User: Which surface of the target does this binder cover? The target is a chalcone isomerase domain-containing protein from Vibrio, and the binder is a nanobody, numbered here sequentially along its chain.
Target sequence: MSWFVFDIYDSKLVTPNGEFEVNADVTPHPLALEIRYLRDISREDLLSATEEQWQKMGITAKKPWRDSLELIFPNIKKGDKLTYITDGEKGRLLFIRHDSDKAEVAGDVADQELNDAFLAIWLSPKTQYPSLRAKLIGWNQ
Starting nanobody: QVQLVESGGGLVQPGRSLRLSCAASGYTDGILLMAWYRQAPGKQRELVASIFDDWIPDYADSVKGRFTISRDNGKNTVYLQMNSLKPEDTAVYYCNVNGTDYWGQGTQVTVSS

Backbone model:
């Protein structure tokens, strides 16, 4: 079972004006992807799921990408929230424990190529989850 | 329980500066996006500037280069530094959190010679 199916997490895309601008760029403007997990998921499972999605989308992962994500991905408990914020060039992962109201910075992504590849999992036209993408970007047809 | 308190407005001459503040309280799930909107008489409220966390700002074209948004996450407070003010900047300024439909009283900015 893929960890990107609806029974694993709820997700929401947040933009400055509440709209997503569709064009050739995965991140055409600043945005945040909020994910609230419905299950416990280990750091290793988050990493493996991310790499599996890149492989299925034909994205060739660079060697340092796993090391970078391993430093910032937490172990997830049910109810935890991860929020990835980006301006299209860099990103930051925010983490809120299910029993806390305070966000922590889990880490930063300085590599634009990694930033794009990570967000592509949800926002690329080549996503393995086109119905989820449509919901996130506000296409309700 | 949610409160938004805007301050720092006033009457100033064109070309002068003002700094707005907005303190937010009562949020339990983190404050992700803070923003400034403005509404002139007879017009719709429009987005002026926004910031994700304390790190990624965005601006309306009409204010780029003149206005600066910043944020102090320790105080849940967002600021708007407004330089080179013009008569068309005259409006009530509102802060907003997470794009919600909750609005405070706002703070009046009047730019007039």
């Amino acid at each position: 079972m893929s960890w990107f199916v609806f029974d694993i997490y709820d997700s929401k895309l947040v933009t400055p004006n509440g709209e997503f601008e569709v064009n050739a760029d995965v991140t055409p403007h600043p945005l945040a992807l909020e994910i609230r997990y419905l299950r416990d998921i280990s750091r290793e499972d988050l990493l493996s799921a991310t790499e599996e999605q890149w492989q299925k989308m034909g994205i060739t992962a660079k060697k340092p990408w796993r090391d970078s994500l391993e430093l910032i991905f937490p172990n997830i408990k049910k109810g935890d929230k991860l929020t990835y914020i980006t301006d299209g060039e860099k990103g930051r992962l925010l983490f809120i424990r299910h029993d806390s109201d305070k966000a922590e910075v889990a880490g930063d992504v300085a590599d634009q190529e990694l930033n794009d590849a990570f967000l592509a999992i949800w926002l690329s036209p080549k996503t393995q989850y086109p119905s989820l993408r449509a919901k996130l970007i506000g296409w309700n047809q | 329980q949610v409160q938004l308190v805007e301050s720092g407005g006033g009457l100033v001459q064109p070309g002068r500066s003002l700094r707005l503040s907005c303190a937010a309280s009562g949020y339990t799930d983190g404050i992700l996006l803070m923003a400034w909107y403005r509404q002139a008489p007879g017009k719709q409220r429009e987005l002026v500037a926004s910031i994700f966390d304390d790190w990624i700002p965005d601006y309306a074209d009409s204010v780029k280069g003149r206005f600066t948004i910043s944020r102090d996450n320790g105080k849940n407070t967002v600021y708007l530094q407004m330089n080179s003010l013009k008569p068309e900047d005259t409006a009530v300024y509102y802060c907003n959190v997470n794009g919600t439909d909750y609005w405070g009283q706002g703070t009046q900015v009047t730019v007039s010679s």

Expert: It covers a patch of strands and adjoining loops. The middle is mostly nonpolar, with Val14, Pro16, Pro30, Leu31, Ala32 and Ile85 of the target, while Lys81, Arg92, Glu34 and Asp87 bring charge around it. The nanobody's Phe52, in CDR2, lies over the nonpolar middle. Leu32 in CDR1 sits beside it, Asp29 forms a salt bridge with target Lys81, and Asp53 and Asp54 both pair with target Arg92. Structures and outcomes alike are computed: the effect of each change is inferred from how a structure prediction model scores the interface, not from a measurement.

User: The first step combines Phe52Trp and Trp55Gln, both in CDR2. What happens?

Expert: Phe52 starts out touching target Val14, Thr15, Pro16, Pro30, Leu31, Ala32 and Ile85, and Trp55 rests on Ile85, Lys90, Gly91 and Arg92. Predicted affinity falls, so the starting design remains the template. The nanobody shifts to a different pose, where Trp52 meets Ile85, Thr86, Asp87, Lys90 and Arg92 and hydrogen-bonds to Asp87, while Gln55 has no lasting contact. Probably the larger Trp does not fit the nonpolar pocket that Phe filled.

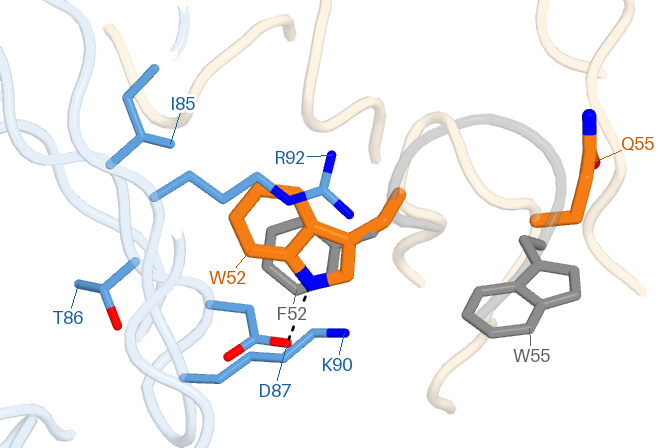
Phe52Trp and Trp55Gln, with the old binder laid onto the new pose: old side chains gray, new ones orange, and target residues Ile85, Thr86, Asp87, Lys90 and Arg92 blue. Only one of the repeated predictions is pictured each time, with dashes for its possible hydrogen bonds; the description keeps to bonds found in a majority of the models.

User: From that same template, consider Gly30Ile in CDR1, Ile56Leu in CDR2 and Gly99Asn in CDR3.

Expert: Gly30 only grazes target Ile96 and Asp101, Ile56 lies against Pro30, Ile85, Thr86 and Asp87, and Gly99 touches nothing steadily. Together the three substitutions give a predicted gain, and they become the new template. Ile30 now rests on Ile96, Asp101 and Lys102, Leu56 keeps the contacts of Ile56, and the Asn99 side chain hydrogen-bonds to the backbone of Thr15. The salt bridges from Asp53 and Asp54 to Arg92 disappear, yet the sum is favorable. A likely reason is that two glycines without side chains now have ones that reach the target, though the step cannot divide the credit.

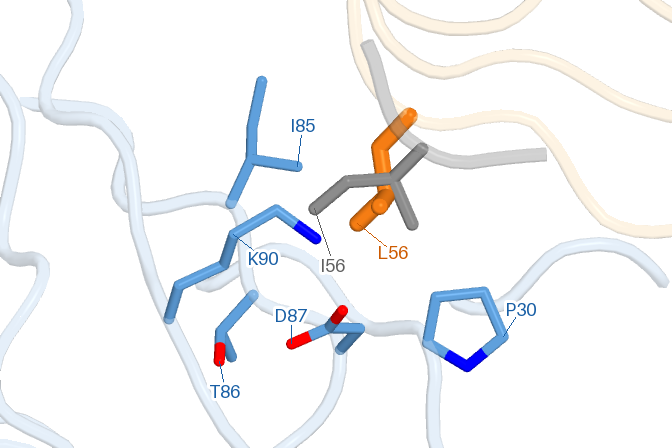
Ile56Leu beside target residues Pro30, Ile85, Thr86, Asp87 and Lys90.

User: Now Ile30Val, Phe52Ile and Asp58Thr on this new template?

Expert: Ile30 and Phe52 have the contacts already described, and Asp58, at the end of CDR2, touches target Pro30. This combination is expected to hurt, and the template stands. Val30 holds on to all of Ile30's contacts, and Thr58 moves to Pro16. Ile52, however, reaches only Pro30, Leu31 and Ile85. The smaller, non-aromatic side chain probably covers too little of the pocket, although three changes came together.

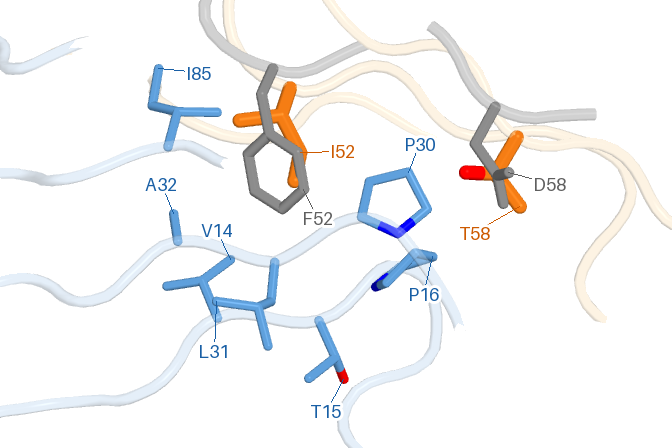
Phe52Ile and Asp58Thr near target residues Val14, Thr15, Pro16, Pro30, Leu31, Ala32 and Ile85.

User: What if Phe52Ile comes with Leu56Gln instead?

Expert: Both template residues sit on nonpolar surface, with Leu56 against target Pro30 and Ile85 as well as Thr86 and Asp87. The predicted loss is large, and the template is kept. The model no longer settles on a reliable placement, so there are no new contacts to read. Polar Gln is probably a poor replacement for Leu here, on top of the smaller residue at 52.

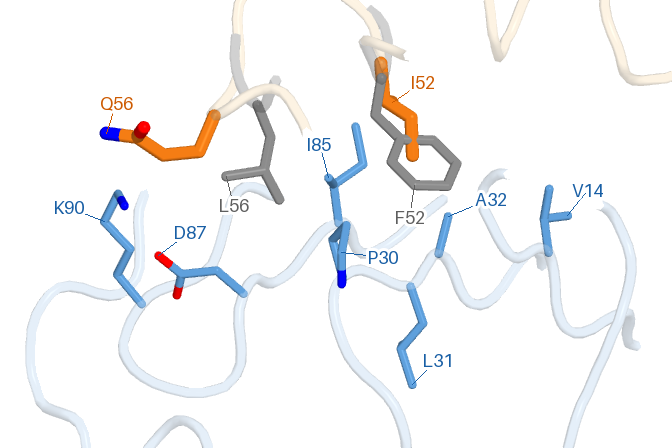
Phe52Ile and Leu56Gln, with the variant laid onto the earlier design's pose, near target residues Val14, Pro30, Leu31, Ala32, Ile85, Asp87 and Lys90.

User: The next step has Ile30Val, Leu32Asp and Phe52Trp.

Expert: In the template, Leu32 touches target Val14, Glu34, Thr83 and Ile85, next to the Phe52 site. Predicted affinity falls steeply, so nothing is carried forward. Again the placement is unreliable. Asp32 would bring a negative charge close to Glu34, also negative, and that repulsion may contribute.

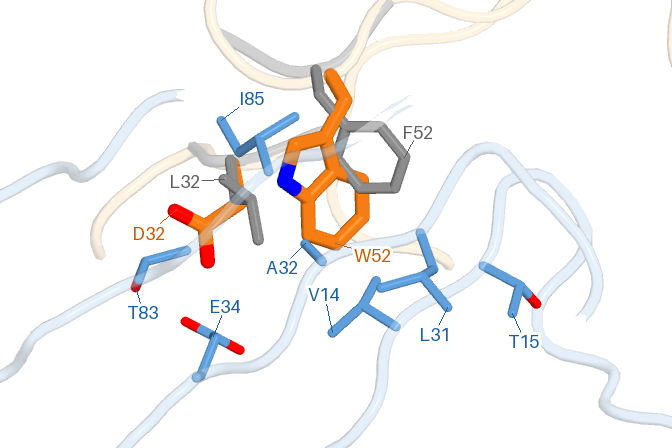
Leu32Asp and Phe52Trp, with the variant laid onto the earlier design's pose, near target residues Val14, Thr15, Leu31, Ala32, Glu34, Thr83 and Ile85.

User: And Leu32Asp with Phe52Gly?

Expert: These are the same two neighboring nonpolar contacts, one in CDR1 and one in CDR2. The predicted effect is strongly negative, and the template is unchanged. No dependable pose emerges. Gly52 has no side chain to fill the pocket, and Asp32 is charged, so the nonpolar middle probably loses most of its cover.

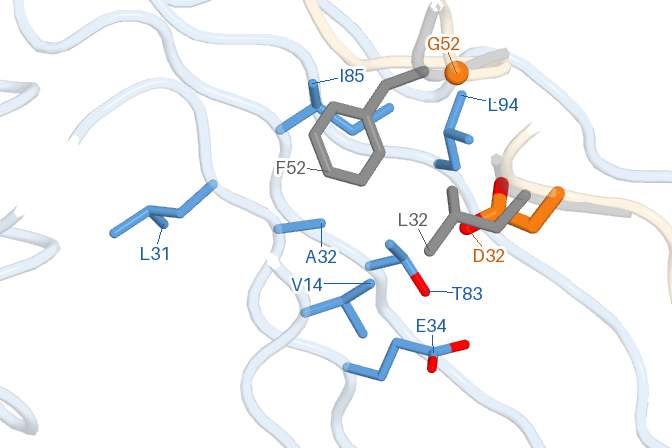
Leu32Asp and Phe52Gly, with the variant laid onto the earlier design's pose, near target residues Val14, Leu31, Ala32, Glu34, Thr83, Ile85 and Leu94.

User: Let's take Phe52Ile and Asp58Thr, this time without a change at Ile30.

Expert: Phe52 spans the pocket from target Val14 to Ile85, and Asp58 touches Pro30. This pair is expected to hurt, and the template stays. Ile52 again keeps only Pro30, Leu31 and Ile85, Thr58 again turns to Pro16, and Asp53 loses Leu94. With Ile30 intact the result is still a loss, so Ile30Val is not needed to explain the earlier one; the reduced cover at 52 is the likelier cause.

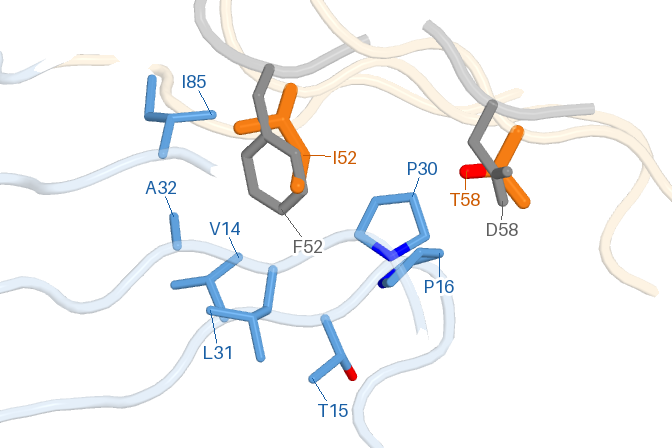
Phe52Ile and Asp58Thr near target residues Val14, Thr15, Pro16, Pro30, Leu31, Ala32 and Ile85.

User: Two conservative CDR1 substitutions follow: Thr28Ser and Leu33Ile.

Expert: Thr28 has no steady contact with the target, while Leu33 sits against Pro16. Predicted affinity is essentially level, and the template is retained. Ser28 is likewise free of contacts, and Ile33 lightly touches Val14, Thr15 and Pro16. Swapping one nonpolar side chain for another of equal size probably changes little here.

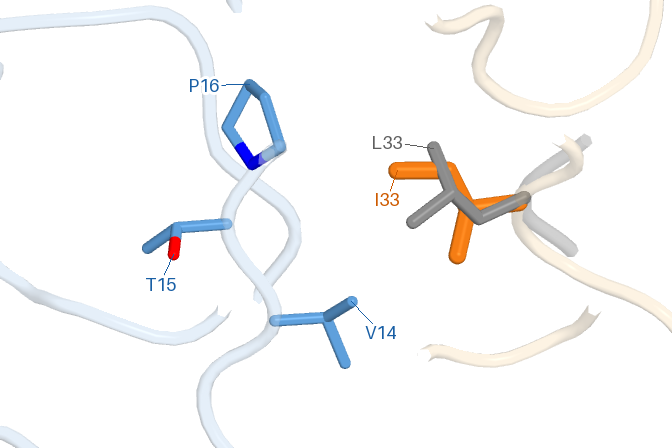
Leu33Ile near target residues Val14, Thr15 and Pro16.

User: How about Ile30Ser, Ser50Glu and Leu56Asn?

Expert: Ile30 lies on target Ile96, Asp101 and Lys102, Ser50 in CDR2 just brushes Pro16, and Leu56 covers Pro30 and Ile85 along with Thr86 and Asp87. A large predicted loss follows, leaving the template as it was. The model gives no trustworthy pose. Ser30 and Asn56 both replace nonpolar surface with polar groups, which may be much of the problem, but the three cannot be separated.

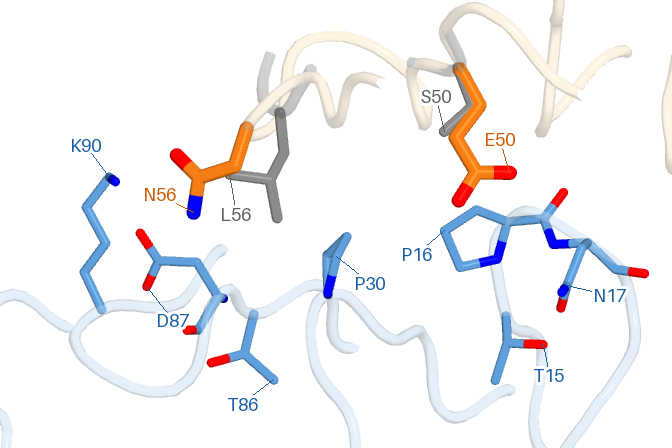
Ser50Glu and Leu56Asn, with the variant laid onto the earlier design's pose, near target residues Thr15, Pro16, Asn17, Pro30, Thr86, Asp87 and Lys90.

User: Then Phe52Val, Asp53Gly and Leu56Met, all in CDR2?

Expert: Asp53 touches target Leu94, between the larger contacts made by Phe52 and Leu56. This step is expected to hurt badly, and the template survives it. No confident placement is available. Val52 is nonpolar but much smaller than Phe, so it probably leaves the pocket underfilled; the parts played by Gly53 and Met56 are unknown.

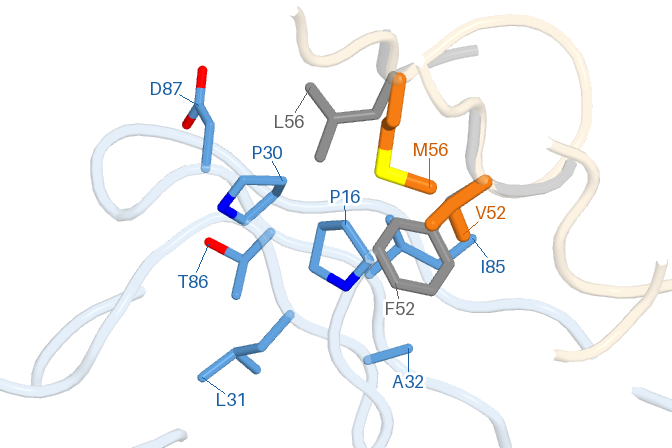
Phe52Val and Leu56Met, with the variant laid onto the earlier design's pose, near target residues Pro16, Pro30, Leu31, Ala32, Ile85, Thr86 and Asp87.

User: Next come Ser50Leu, Trp55Tyr and Asn99Tyr.

Expert: Ser50 is close to target Pro16, Trp55 lies against Ile85, Lys90, Gly91 and Arg92, and the Asn99 side chain hydrogen-bonds to the backbone of Thr15. The predicted effect is sharply negative, so the same template goes on. The pose cannot be trusted, and the contacts therefore explain little. Leu50 and Tyr99 are both much bulkier than what they replace, and crowding is one possible reason.

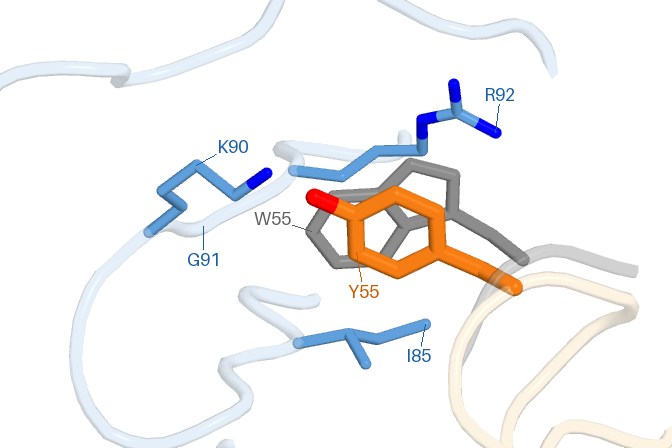
Trp55Tyr near target residues Ile85, Lys90, Gly91 and Arg92.

User: What do Leu33Pro and Phe52Leu do?

Expert: Leu33 rests on target Pro16, and Phe52 fills the pocket beside it. Predicted affinity drops a long way, and the template holds. The model finds no firm pose. Proline restricts the backbone and may disturb CDR1, while Leu52 lacks the aromatic ring; which matters more is not resolved.

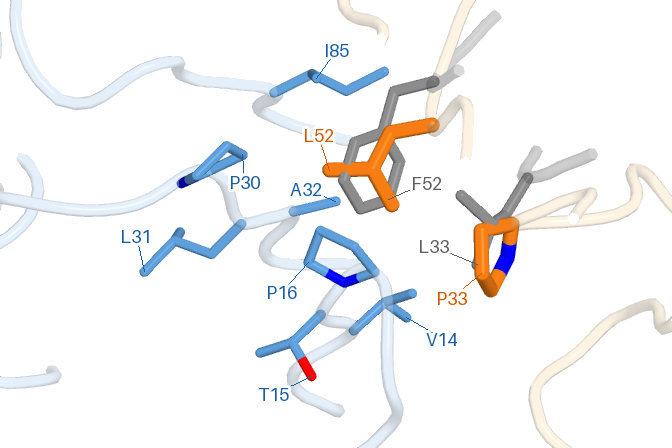
Leu33Pro and Phe52Leu near target residues Val14, Thr15, Pro16, Pro30, Leu31, Ala32 and Ile85.

User: Consider Asp58Thr again, now with Asn98Asp in CDR3.

Expert: Asp58 touches target Pro30, and Asn98 has no steady partner. This pair gives a predicted gain and becomes the new template. Asp98 forms a salt bridge with Lys12, and Thr58 stays on Pro30. Elsewhere, Asp29 pairs with Lys81, Ile30 adds Ala103 and Leu33 adds Val14, while Leu32 gives up Val14 and Ile85. The new pairing of opposite charges at Lys12 is the likeliest source of the gain, though Thr58 came with it.

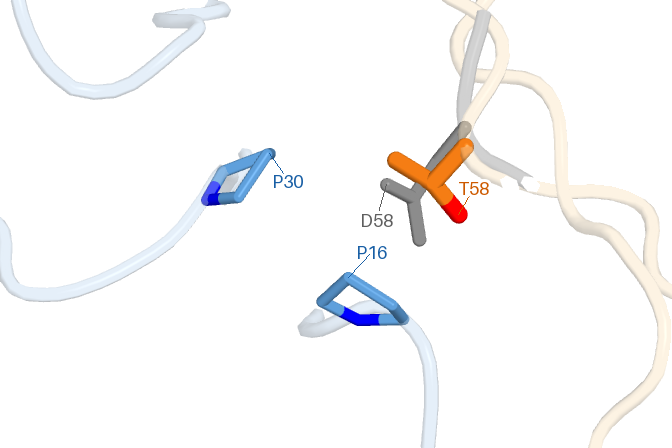
Asp58Thr near target residues Pro16 and Pro30.

User: On that template, try Leu33Gln, Phe52Ile and Asn99Ser.

Expert: Leu33 now touches target Val14 and Pro16, Phe52 still fills its pocket, and Asn99 contacts Val14 and Gly18 besides its hydrogen bond to the Thr15 backbone. The three bring a predicted loss, and the template is not replaced. The side chains of Gln33 and Ser99 hydrogen-bond to the backbones of Pro16 and Gly18, respectively, but Ile52 once more keeps only Pro30, Leu31 and Ile85. The added polar contacts apparently do not make up for the lost nonpolar cover.

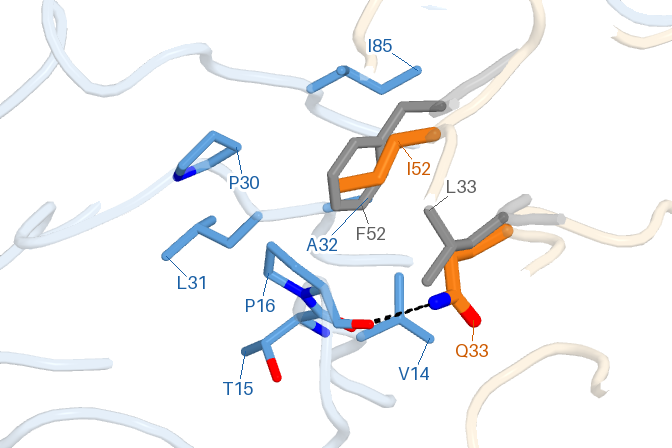
Leu33Gln and Phe52Ile near target residues Val14, Thr15, Pro16, Pro30, Leu31, Ala32 and Ile85.

User: And Leu32His with Asn99Arg?

Expert: Leu32 lies on target Glu34 and Thr83, and Asn99 has the contacts just given. It is expected to hurt severely, so the template remains. His32 keeps both neighbors and adds a hydrogen bond to Glu34. Arg99 shifts to Asn17 and Gly18, giving up Val14 and Thr15. The longer, charged Arg may suit this spot less well than compact Asn, but the contacts alone do not account for so large a drop.

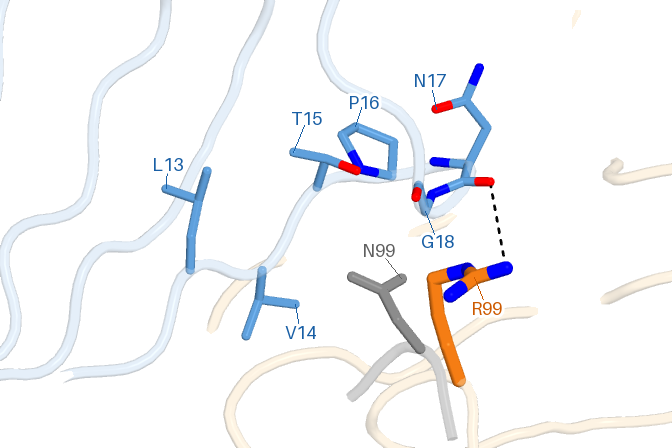
Asn99Arg near target residues Leu13, Val14, Thr15, Pro16, Asn17 and Gly18.

User: Does Phe52Leu fare differently alongside Asn99Gly?

Expert: The template's Phe52 and Asn99 both reach Val14 and Thr15 of the target. Here too there is a large predicted loss, and neither substitution is kept. Leu52 holds only Pro30, Leu31 and Ile85, Gly99 merely skims Thr15, Pro16 and Gly18, and framework Leu47 loses Pro16 and Asn17. Less side chain at both sites probably means less cover.

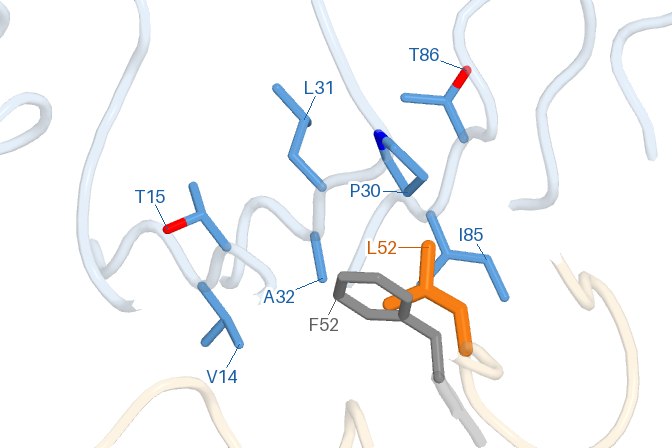
Phe52Leu near target residues Val14, Thr15, Pro30, Leu31, Ala32, Ile85 and Thr86.

User: Now Asp29Gln, Ile30Asn and Trp55Glu.

Expert: Asp29 is paired with target Lys81, Ile30 covers Ile96, Asp101, Lys102 and Ala103, and Trp55 touches Ile85 and Arg92. Predicted affinity falls heavily, and the template stays in place. Gln29 hydrogen-bonds to Lys12 instead, Asn30 retains only Ile96, and Glu55 gains a salt bridge with Arg92. That new charge pair seems not to offset the lost Lys81 salt bridge and nonpolar contacts.

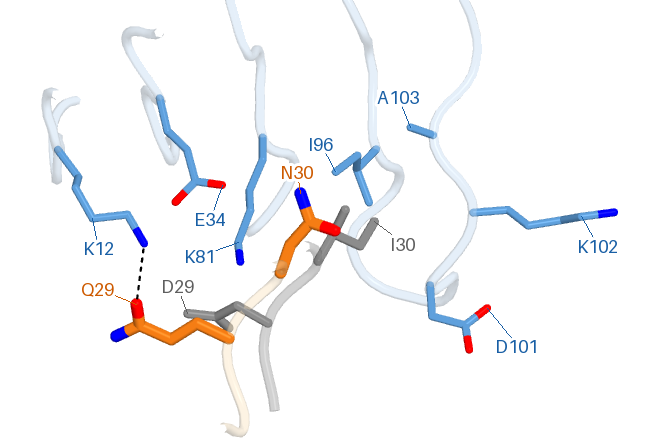
Asp29Gln and Ile30Asn near target residues Lys12, Glu34, Lys81, Ile96, Asp101, Lys102 and Ala103.

User: The last step is Leu56Ile with Asn99Ser.

Expert: Leu56 now touches only target Asp87, and Asn99 sits on Val14 and Gly18 while bonding to the Thr15 backbone. The predicted effect is strongly negative, so the template is final. Ile56 actually touches more, namely Pro30, Ile85, Thr86 and Asp87, and the Ser99 side chain hydrogen-bonds to the backbones of Thr15 and Gly18. Smaller Ser99 does lose Val14, but these contacts do not explain the size of the fall.

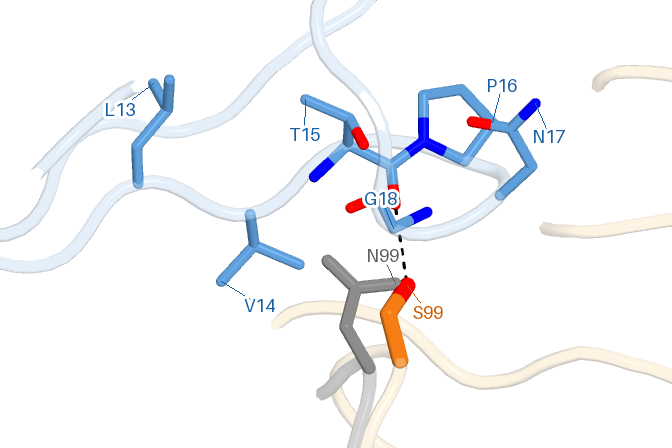
Asn99Ser near target residues Leu13, Val14, Thr15, Pro16, Asn17 and Gly18.

User: So which design ends up best?

Expert: The template from the Asp58Thr and Asn98Asp step, which also carries Gly30Ile, Ile56Leu and Gly99Asn. Its predicted affinity is far above that of the starting nanobody, and its modelled interface is confident. Whether it really binds is unknown.
Final nanobody: QVQLVESGGGLVQPGRSLRLSCAASGYTDIILLMAWYRQAPGKQRELVASIFDDWLPTYADSVKGRFTISRDNGKNTVYLQMNSLKPEDTAVYYCNVDNTDYWGQGTQVTVSS

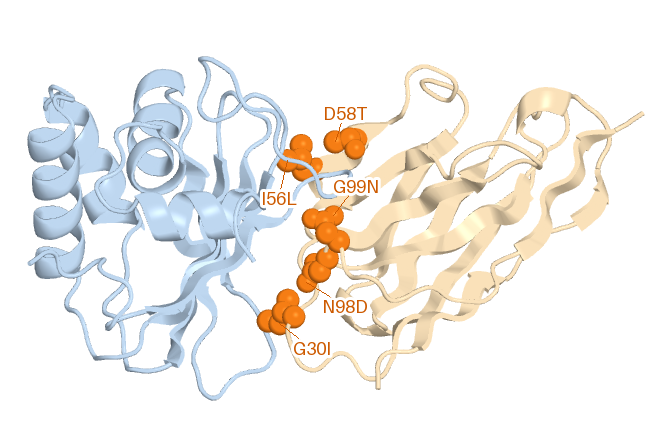
The whole final complex, target pale blue and binder pale orange, with the side chains that differ from the start as orange spheres.

User: What does this target want from a binder?

Expert: The predictions favor Phe at 52, over the nonpolar pocket from Val14 to Ile85. Trp, Ile, Leu, Val and Gly all appear there in losing steps, though always with other changes. Around it they favor nonpolar side chains: Ile at 30 and Leu at 32, where Asp or His accompanies large losses. Position 33 seems to tolerate Ile as well as Leu, while Pro and Gln occur only in losing combinations.

Acidic residues suit the lysines, with Asp29 facing Lys81 and Asp98 facing Lys12. Asn is favored at 99, near Val14, Thr15 and Gly18; Tyr, Arg, Ser and Gly all coincide with losses. Trp55 and Leu56 are also best kept on present evidence, but their replacements were never tested alone. Thr58 is less certain, since it appears in both gaining and losing steps. Above all, the predictions advise against shrinking Phe52 or putting a negative charge at 32, near Glu34.